# Nanobody design against a dual OB-containing domain-containing protein

The target was a dual OB-containing domain-containing protein from Gammaproteobacteria.

Target sequence: MPLITFIVLAKSIKHKKFCIAGKRFSNGTIGEWIRPVNATDSNSDALTYNDIEYSNNQRPELFHITSFSYLKKTPHEIQCENYSIDTSFYWRKSGVFNKLNINQLLDNPQNLWYNNFSSYNGENDRFPIALVKRPMQSLYFVNVCNLKIRVKRECIDFGNDLKRFRGFFTYNGINYGLIITDPKIYSAYGQQKEDTYDFGDCYITFSTAPHTDEYCYKFITAIIK

Starting nanobody, numbered sequentially along the chain: QVQLQESGGGLVQPGGSLRLSCSASGSTSGISVMGWYRQALGKQRELVANILTDGLAVYIDSVKGRFTISRDNAKNMVYLQMNSLKPEDTAVYFCNAEDGLSKGRGIIQLYWGQGTQVTVSS

Backbone model:
Amino acid sequence: MPLITFIVLAKSIKHKKFCIAGKRFSNGTIGEWIRPVNATDSNSDALTYNDIEYSNNQRPELFHITSFSYLKKTPHEIQCENYSIDTSFYWRKSGVFNKLNINQLLDNPQNLWYNNFSSYNGENDRFPIALVKRPMQSLYFVNVCNLKIRVKRECIDFGNDLKRFRGFFTYNGINYGLIITDPKIYSAYGQQKEDTYDFGDCYITFSTAPHTDEYCYKFITAIIK
Amino acid sequence: QVQLQESGGGLVQPGGSLRLSCSASGSTSGISVMGWYRQALGKQRELVANILTDGLAVYIDSVKGRFTISRDNAKNMVYLQMNSLKPEDTAVYFCNAEDGLSKGRGIIQLYWGQGTQVTVSS
């Protein structure tokens, strides 16, 4: 039975579906990024609650050492880490990664992808898909100093709730202002007034994904302190 | 249906080594975990080590650093290399296999070998 075991470093929610990612883990060795996807929906790679379920009605959390059955590697042009899951099997929790060893999980990119492209509300938060040299790693785990969280209503679409959460920080001399998709931030700051809040030093999982406007957008998908 | 056959048990002096082997046959494509359990006289069967198809190995504390589990997926074989054996390791050792837990079944399907005796005695 084909299995992958990985350390969960991102779990974000959009439209009642999950994006999960982490680093391969086998025999005490930390390997490449893994992005489990559901390939049965032609419009979405996102995972349902049932897709990520353990047999005891629990689900993966950050730092779980978890295993899933996969059908095949399914790389996208900009997301080389994708594996399609076998939805007929439960996922398996094999343990929890010791957070005292968190520095073993770090990447060391020079830049967070391509820079000098900003949306109206962000800073270095996107890049044209046309610039991408393939294959491209779509995930990073990085130590960030002095993160600030901005709570602001942004006009993104015609929806009812436009409140957005952005993280502002400097990494390797470059300023970033990226959308936060970590559900813990929604819970912690959802009732706060519009302002910019000091968060401090943390570990961040960054991800990038293509959008229909022909940009890839950069996201803060997990914040760990 | 899965059939498991163990080999490599026997009598050994303290500090000695043995290598257990287990072959799996039949409908093996659904197996997610293989491993070894042991049962000493008058005691309950306990896990010793297991290994997932991707090579993740888990050991009980009393055998860490002395025992090594490995598998050959192409041959459907699992091995237990037992070094620095102690009298407390004396038991019947059972090969075990576990299917991936299907959402349609609701229970874990387990398969057992017949067991092989390991005796550590001076």

All structures and outcomes below were computational predictions of the interface, not measurements.

## The three CDR loops

The first round changed the binder's Leu52 to Arg in CDR2 and Ser102 to Asn in CDR3. Leu52 had rested against the target's Leu3, while Ser102 had only grazed its Ser88, Phe89 and Tyr90. All told, the variant was predicted to bind much more weakly, and it was dropped. No reliable pose emerged. A charge beside greasy Leu3 may have been costly, though the two changes could not be separated.

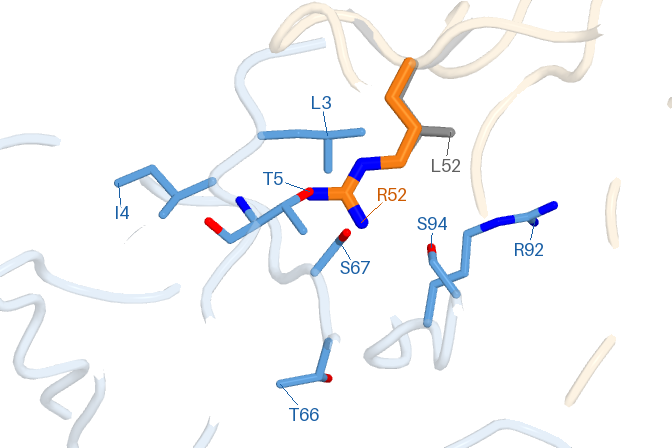
Leu52 to Arg, overlaid on the earlier pose near the target's Leu3 and Arg92, with the old side chain gray, the new one orange and target residues blue. Only one of the repeated predictions is pictured each time, with dashes for its possible hydrogen bonds; the discussion ignores those that don't recur across predictions.

Round two changed the binder's Gly30 to Pro and Leu101 to Phe. Gly30, in CDR1, had brushed the target's Met1. Leu101 had packed against the target's Ser55 and Tyr90 and shared a backbone hydrogen bond with Tyr90. With these changes, the binder was expected to bind far less tightly than the starting design. Its placement was uncertain. Proline could have strained CDR1, or the ring could have crowded Tyr90.

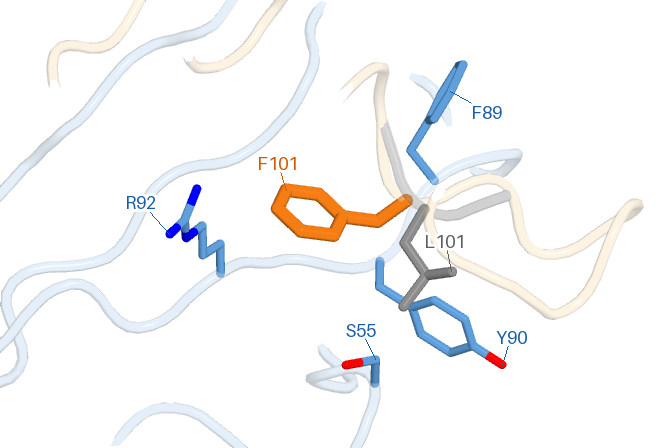
Leu101 to Phe, with the target's Ser55, Phe89, Tyr90 and Arg92.

Next, the binder's Ile31 went to His and Thr53 to Gly. Ile31 had lightly touched the target's Met1, whereas Thr53 had packed on it and hydrogen-bonded to its backbone. Per the model, the pair probably lowered affinity sharply, and it was not kept. The complex could not be modelled with confidence. Glycine has no side chain to hold Met1, a plausible cause, although histidine may have contributed.

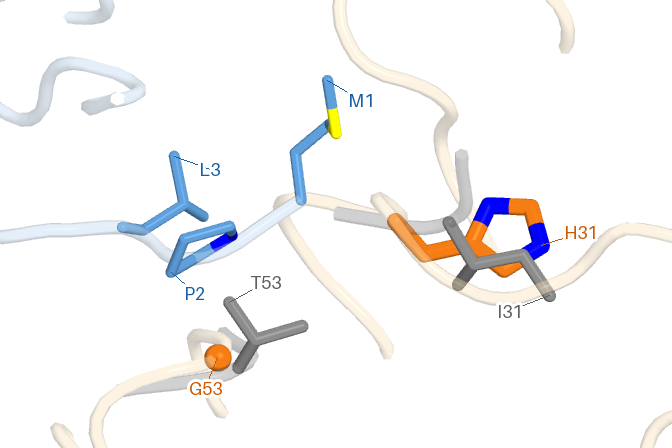
Thr53 to Gly and Ile31 to His, beside the target's Met1, Pro2 and Leu3.

Round four combined the binder's Ile31 to Met, at the fringe of the target's Met1, with Leu101 to Phe, at the contact with Ser55 and Tyr90. Overall, this variant was predicted to bind much more weakly and was set aside. It had no dependable pose. Two losing variants now shared Phe101, which cast suspicion on the ring without isolating it.

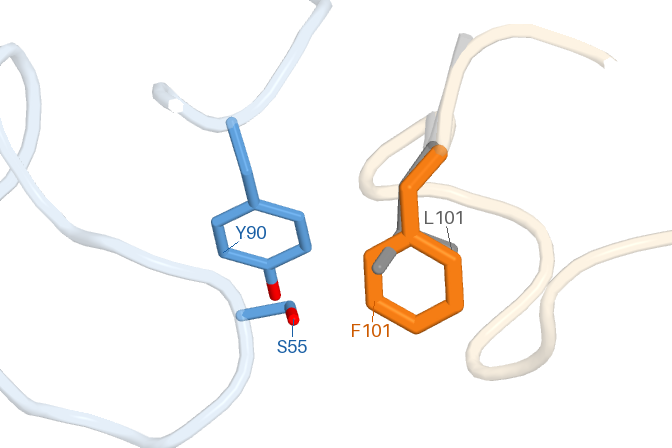
Leu101 to Phe, next to the target's Ser55 and Tyr90.

Round five changed the binder's Asp54 to Ala and Lys103 to Arg. Asp54 had packed on the target's Leu3 and hydrogen-bonded to the side chain and backbone of Thr5, while its own backbone bonded to Ser26. Lys103 had lain along the target's Ser88, Phe89 and Tyr90, bonding to the backbones of Asn50, Thr87 and Ser88. With both replaced, the binder was expected to bind far less tightly, so both stayed as they were. No trustworthy pose was found. Alanine cannot make aspartate's side-chain bonds, and arginine's broad tip may not fit where lysine's amine did.

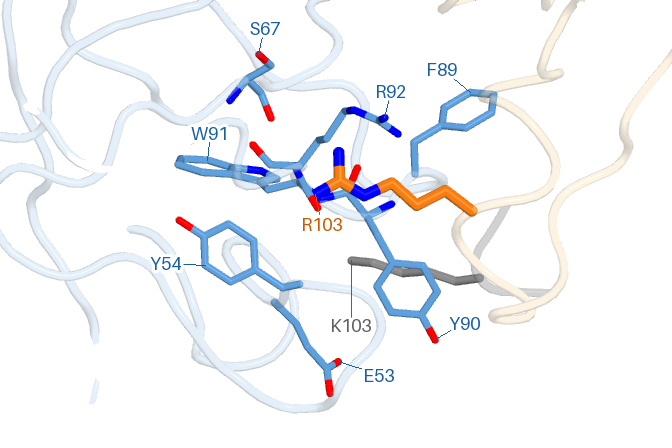
Lys103 to Arg, superimposed on the earlier pose near the target's Phe89, Tyr90 and Trp91.

Round six changed the binder's Leu52 to Met and Gly55 to Val. Leu52 had contacted the target's Leu3, and the backbone of Gly55 had hydrogen-bonded to its Asn27. Per the model, these changes probably cut affinity substantially, and neither was retained. The binding geometry was unresolved. Glycine allows turns that branched valine resists, so CDR2 may have been distorted, though methionine could share the blame.

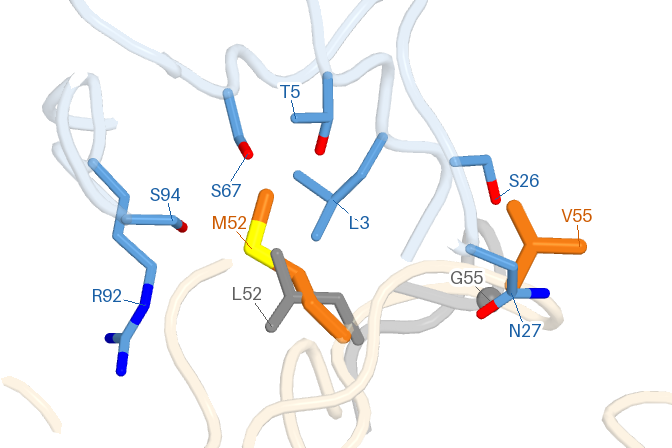
Leu52 to Met and Gly55 to Val, laid onto the earlier pose near the target's Leu3, Ser26 and Asn27.

## Around the target's N-terminus, Phe89 and Arg92

Round seven made one change, the binder's Asp54 to Glu, at its contacts with the target's Leu3, Thr5 and Ser26. All told, the variant was predicted to bind more weakly and was discarded. It could not be placed reliably. Glutamate kept the charge but added a carbon, suggesting that bonding to Thr5 depended on aspartate's shorter reach.

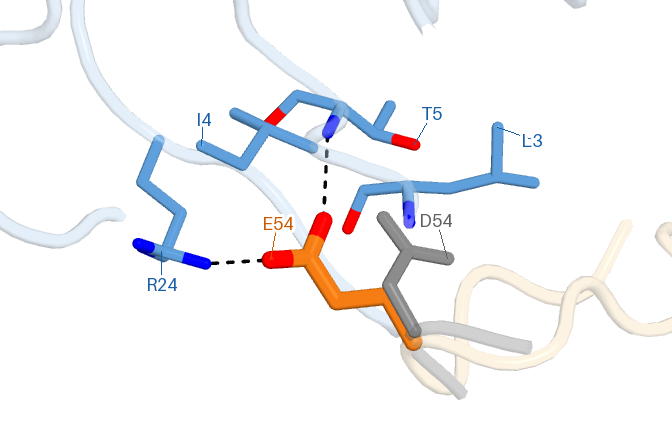
Asp54 to Glu, with the target's Leu3, Ile4, Thr5 and Arg24.

The binder's Gly100, which had skimmed the target's Met1 and Phe89, was then changed to Tyr. With Tyr100, the binder was expected to bind much less tightly, so glycine stayed. No convincing pose resulted. There may have been too little room for a ring, or CDR3 may have needed glycine's flexibility.

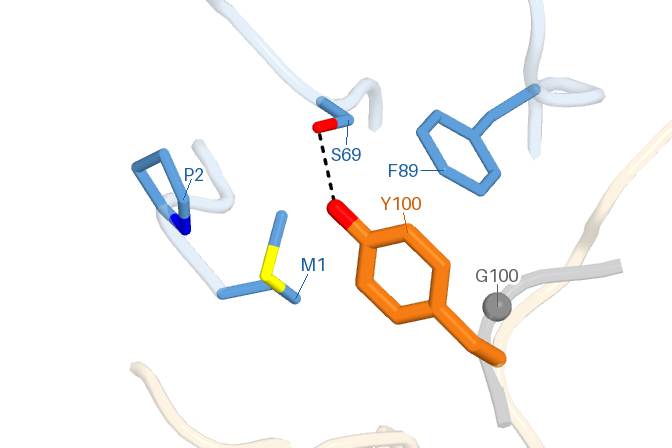
Gly100 to Tyr, among the target's Met1, Pro2, Ser69 and Phe89.

Round nine changed the binder's Ser29 to Trp and Gly30 to Phe. Ser29 had shared a backbone hydrogen bond with the target's Met1, which Gly30 had only brushed. Per the model, the pair probably left affinity about the same, and it was not adopted. Trp29 kept the backbone bond and packed on the target's Pro2, while Phe30 met its Phe89. This edge apparently had room for rings, but the added contacts brought no clear benefit.

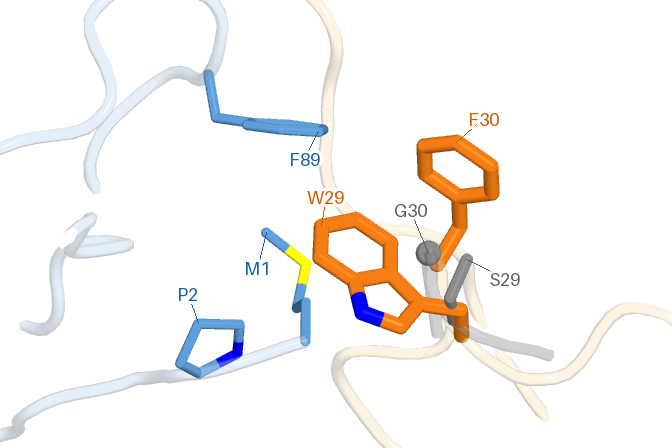
Ser29 to Trp and Gly30 to Phe, with the target's Met1, Pro2 and Phe89.

Round ten changed the binder's Val33, in slight contact with the target's Arg92, to Tyr. On balance, the variant was predicted to bind more weakly, leaving the starting nanobody as the best design so far. The pose was doubtful. The larger side chain might have disturbed the salt bridge between Arg92 and the binder's Glu98.

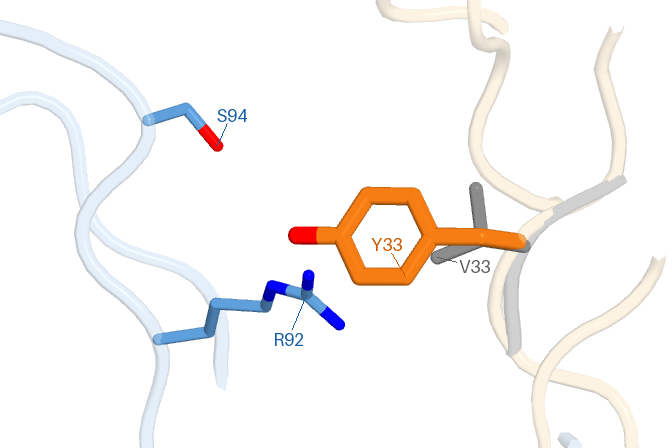
Val33 to Tyr, near the target's Arg92 and Ser94.

## The tip of CDR2

Round eleven changed the binder's Leu56 to Tyr. The leucine had packed against the target's Thr5 and Phe25. With Tyr56, the binder was expected to bind much more tightly, and this became the best design so far. Tyrosine kept both contacts and also reached the target's Ile65 and Ser94. Elsewhere, the binder's Asp54 gained packing on Ile4 and its Ser102 on Phe89, while Gly55 lost its bond to Asn27. The ring likely covered this partly hydrophobic strand surface more fully, with a polar tip suited to its edge.

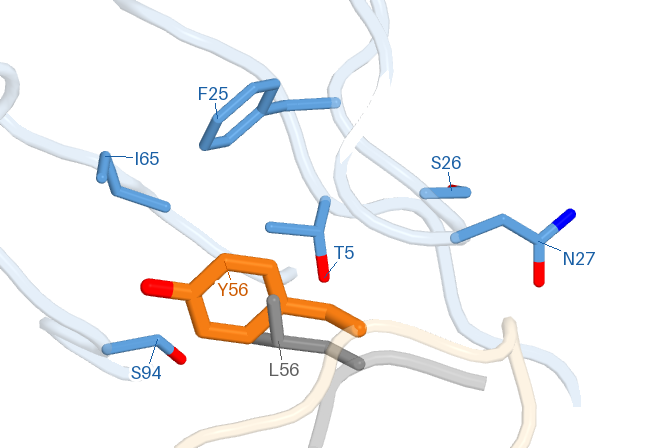
Leu56 to Tyr, with the target's Thr5, Phe25, Ile65 and Ser94.

On that background, the binder's Gly55, now only grazing the target's Ser26 and Asn27, was changed to Pro. Per the model, this probably lowered affinity, and it was not carried forward. Pro55 packed on Asn27 and formed a backbone bond with it, and the binder's Leu52 reached Arg92. Asp54 gained packing and a bond from its backbone to the target's Thr5 but lost the bond between their side chains, and Thr53 stopped packing on Met1. The stiffer turn seemed to shift CDR2 away from more valuable contacts.

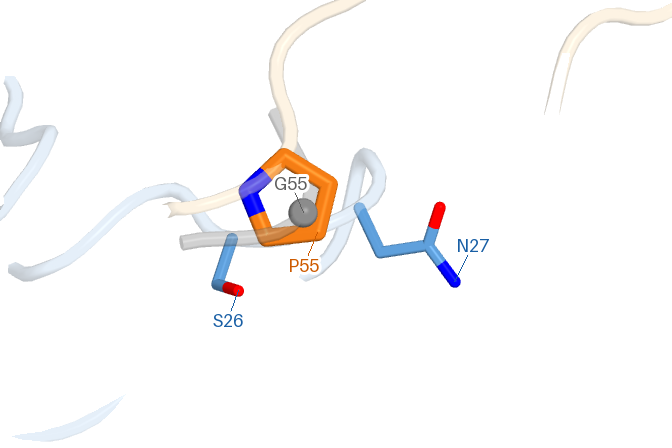
Gly55 to Pro, beside the target's Ser26 and Asn27.

Round thirteen changed the binder's Tyr56 to Phe, at the patch formed by the target's Thr5, Phe25, Ile65 and Ser94. All told, the variant was predicted to bind more weakly than the best design so far, so tyrosine remained. Phenylalanine touched the same residues, and the contacts therefore did not explain the loss. The hydroxyl appeared to matter, although no hydrogen bond had been identified for it.

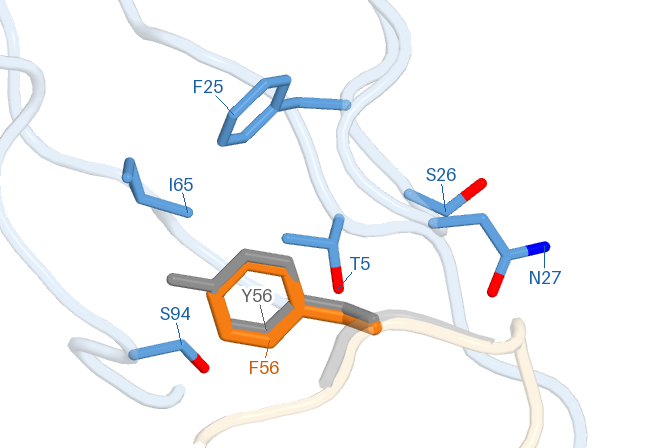
Tyr56 to Phe, against the target's Thr5, Phe25, Ile65 and Ser94.

## CDR3 and the neighbouring loops

Round fourteen changed the binder's Asp54 to Gln and Leu101 to Val. Asp54 had packed on the target's Leu3 and Ile4 and hydrogen-bonded to Thr5. Leu101 had contacted Ser55 and Tyr90, with a backbone bond to the latter. With this pair, the binder was expected to bind far less tightly, and the variant was dropped. Its pose was unreliable. Like glutamate, glutamine may have been too long for the Thr5 site, but this round could not rule out valine.

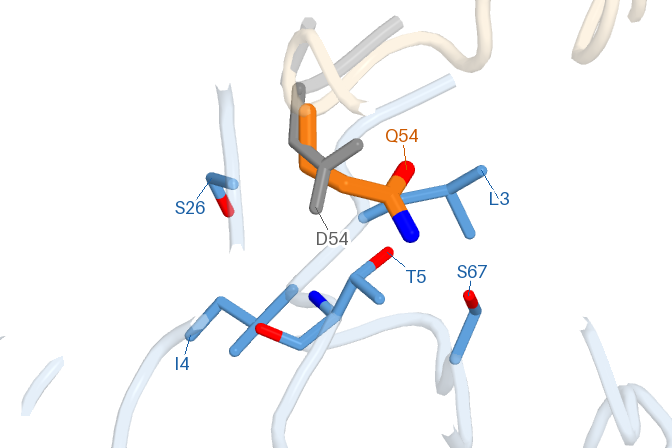
Asp54 to Gln, overlaid on the earlier pose near the target's Leu3, Ile4 and Thr5.

Round fifteen paired the binder's Leu101 to Val with Ser102 to Pro. Leu101 had lain against the target's Ser55 and Tyr90, and Ser102 against its Phe89. Per the model, the pair probably boosted affinity, and it joined Tyr56 in the best design so far. Val101 gave up Ser55 but kept its packing and backbone bond with Tyr90, while Pro102 only skimmed Ser88, Phe89 and Tyr90. Added contact could not explain the gain. The two residues may have stiffened CDR3 in a suitable shape, though neither could be credited alone. The result also made Gln54 the likelier culprit in the previous round.

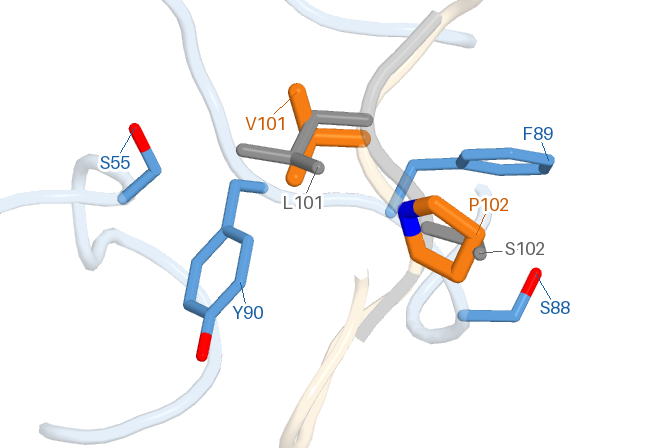
Leu101 to Val and Ser102 to Pro, with the target's Ser55, Ser88, Phe89 and Tyr90.

The binder's Ser32, which by then packed on the target's Met1, was next changed to Leu. Overall, the variant was predicted to bind much more weakly and was not kept. Leu32 touched both Met1 and Leu3, but the binder's Ser29 and Ile31 lost their backbone bonds to Met1, and Thr53 lost its packing there. The extra bulk probably pushed the target's N-terminus out of place.

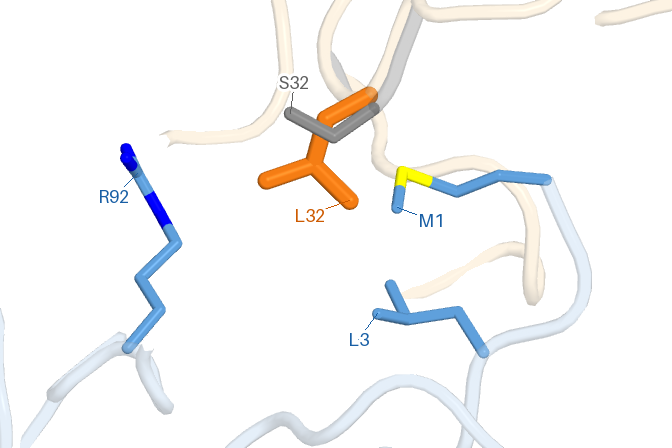
Ser32 to Leu, near the target's Met1, Leu3 and Arg92.

Round seventeen changed the binder's Ile108 to Leu, at a CDR3 position with no persistent target contact. With Leu108, the binder was expected to bind about as tightly, so isoleucine was retained. Leucine made no lasting contact either, consistent with a conservative swap away from the interface.

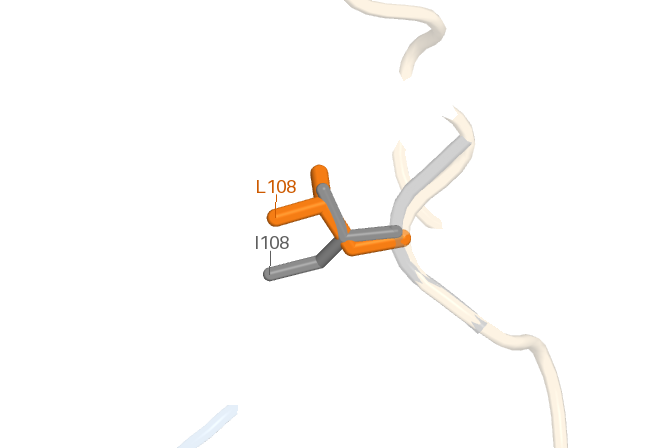
Ile108 to Leu, with no target residue close enough to be drawn.

## What the target wants from a binder

The best design overall carried Leu56 to Tyr, Leu101 to Val and Ser102 to Pro. It was predicted to bind much more strongly than the starting nanobody, with moderate confidence in the modelled interface.

Final sequence: QVQLQESGGGLVQPGGSLRLSCSASGSTSGISVMGWYRQALGKQRELVANILTDGYAVYIDSVKGRFTISRDNAKNMVYLQMNSLKPEDTAVYFCNAEDGVPKGRGIIQLYWGQGTQVTVSS

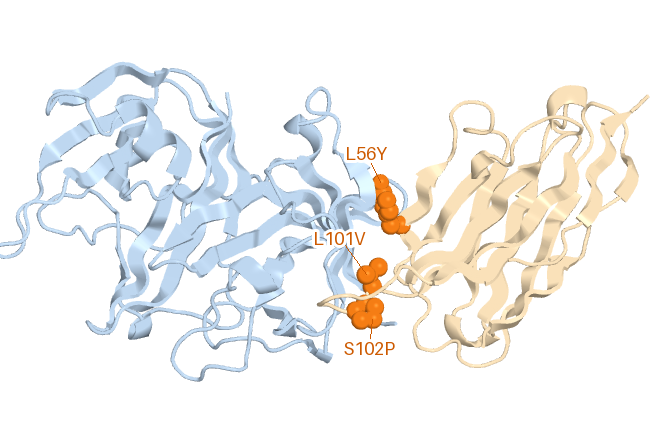
The final complex, with the target pale blue, the binder pale orange and side chains that differ from the start as orange spheres.

In CDR2, the predictions favored tyrosine over leucine or phenylalanine at binder position 56, covering the target's Thr5, Phe25, Ile65 and Ser94. They also favored short, acidic Asp54 bonded to Thr5, and flexible Gly55. In CDR1, they favored small Ser32, which left room for the backbones of Ser29 and Ile31 to hold the target's Met1. In CDR3, they favored Gly100 followed by the Val101 and Pro102 pair, with Val101 bonded to the target's Tyr90 backbone.

The binder also retained Leu52 on the target's Leu3, Thr53 on Met1, Glu98 paired with Arg92, and Lys103 along the loop from Thr87 to Tyr90, though none was tested alone. The predictions argued against bulk at binder positions 32, 33 and 100, a longer side chain at 54, proline at 55 and, less certainly, phenylalanine at 101. Extra contacts were not worth seeking when they cost the hydrogen bonds to the target's Met1 or Thr5.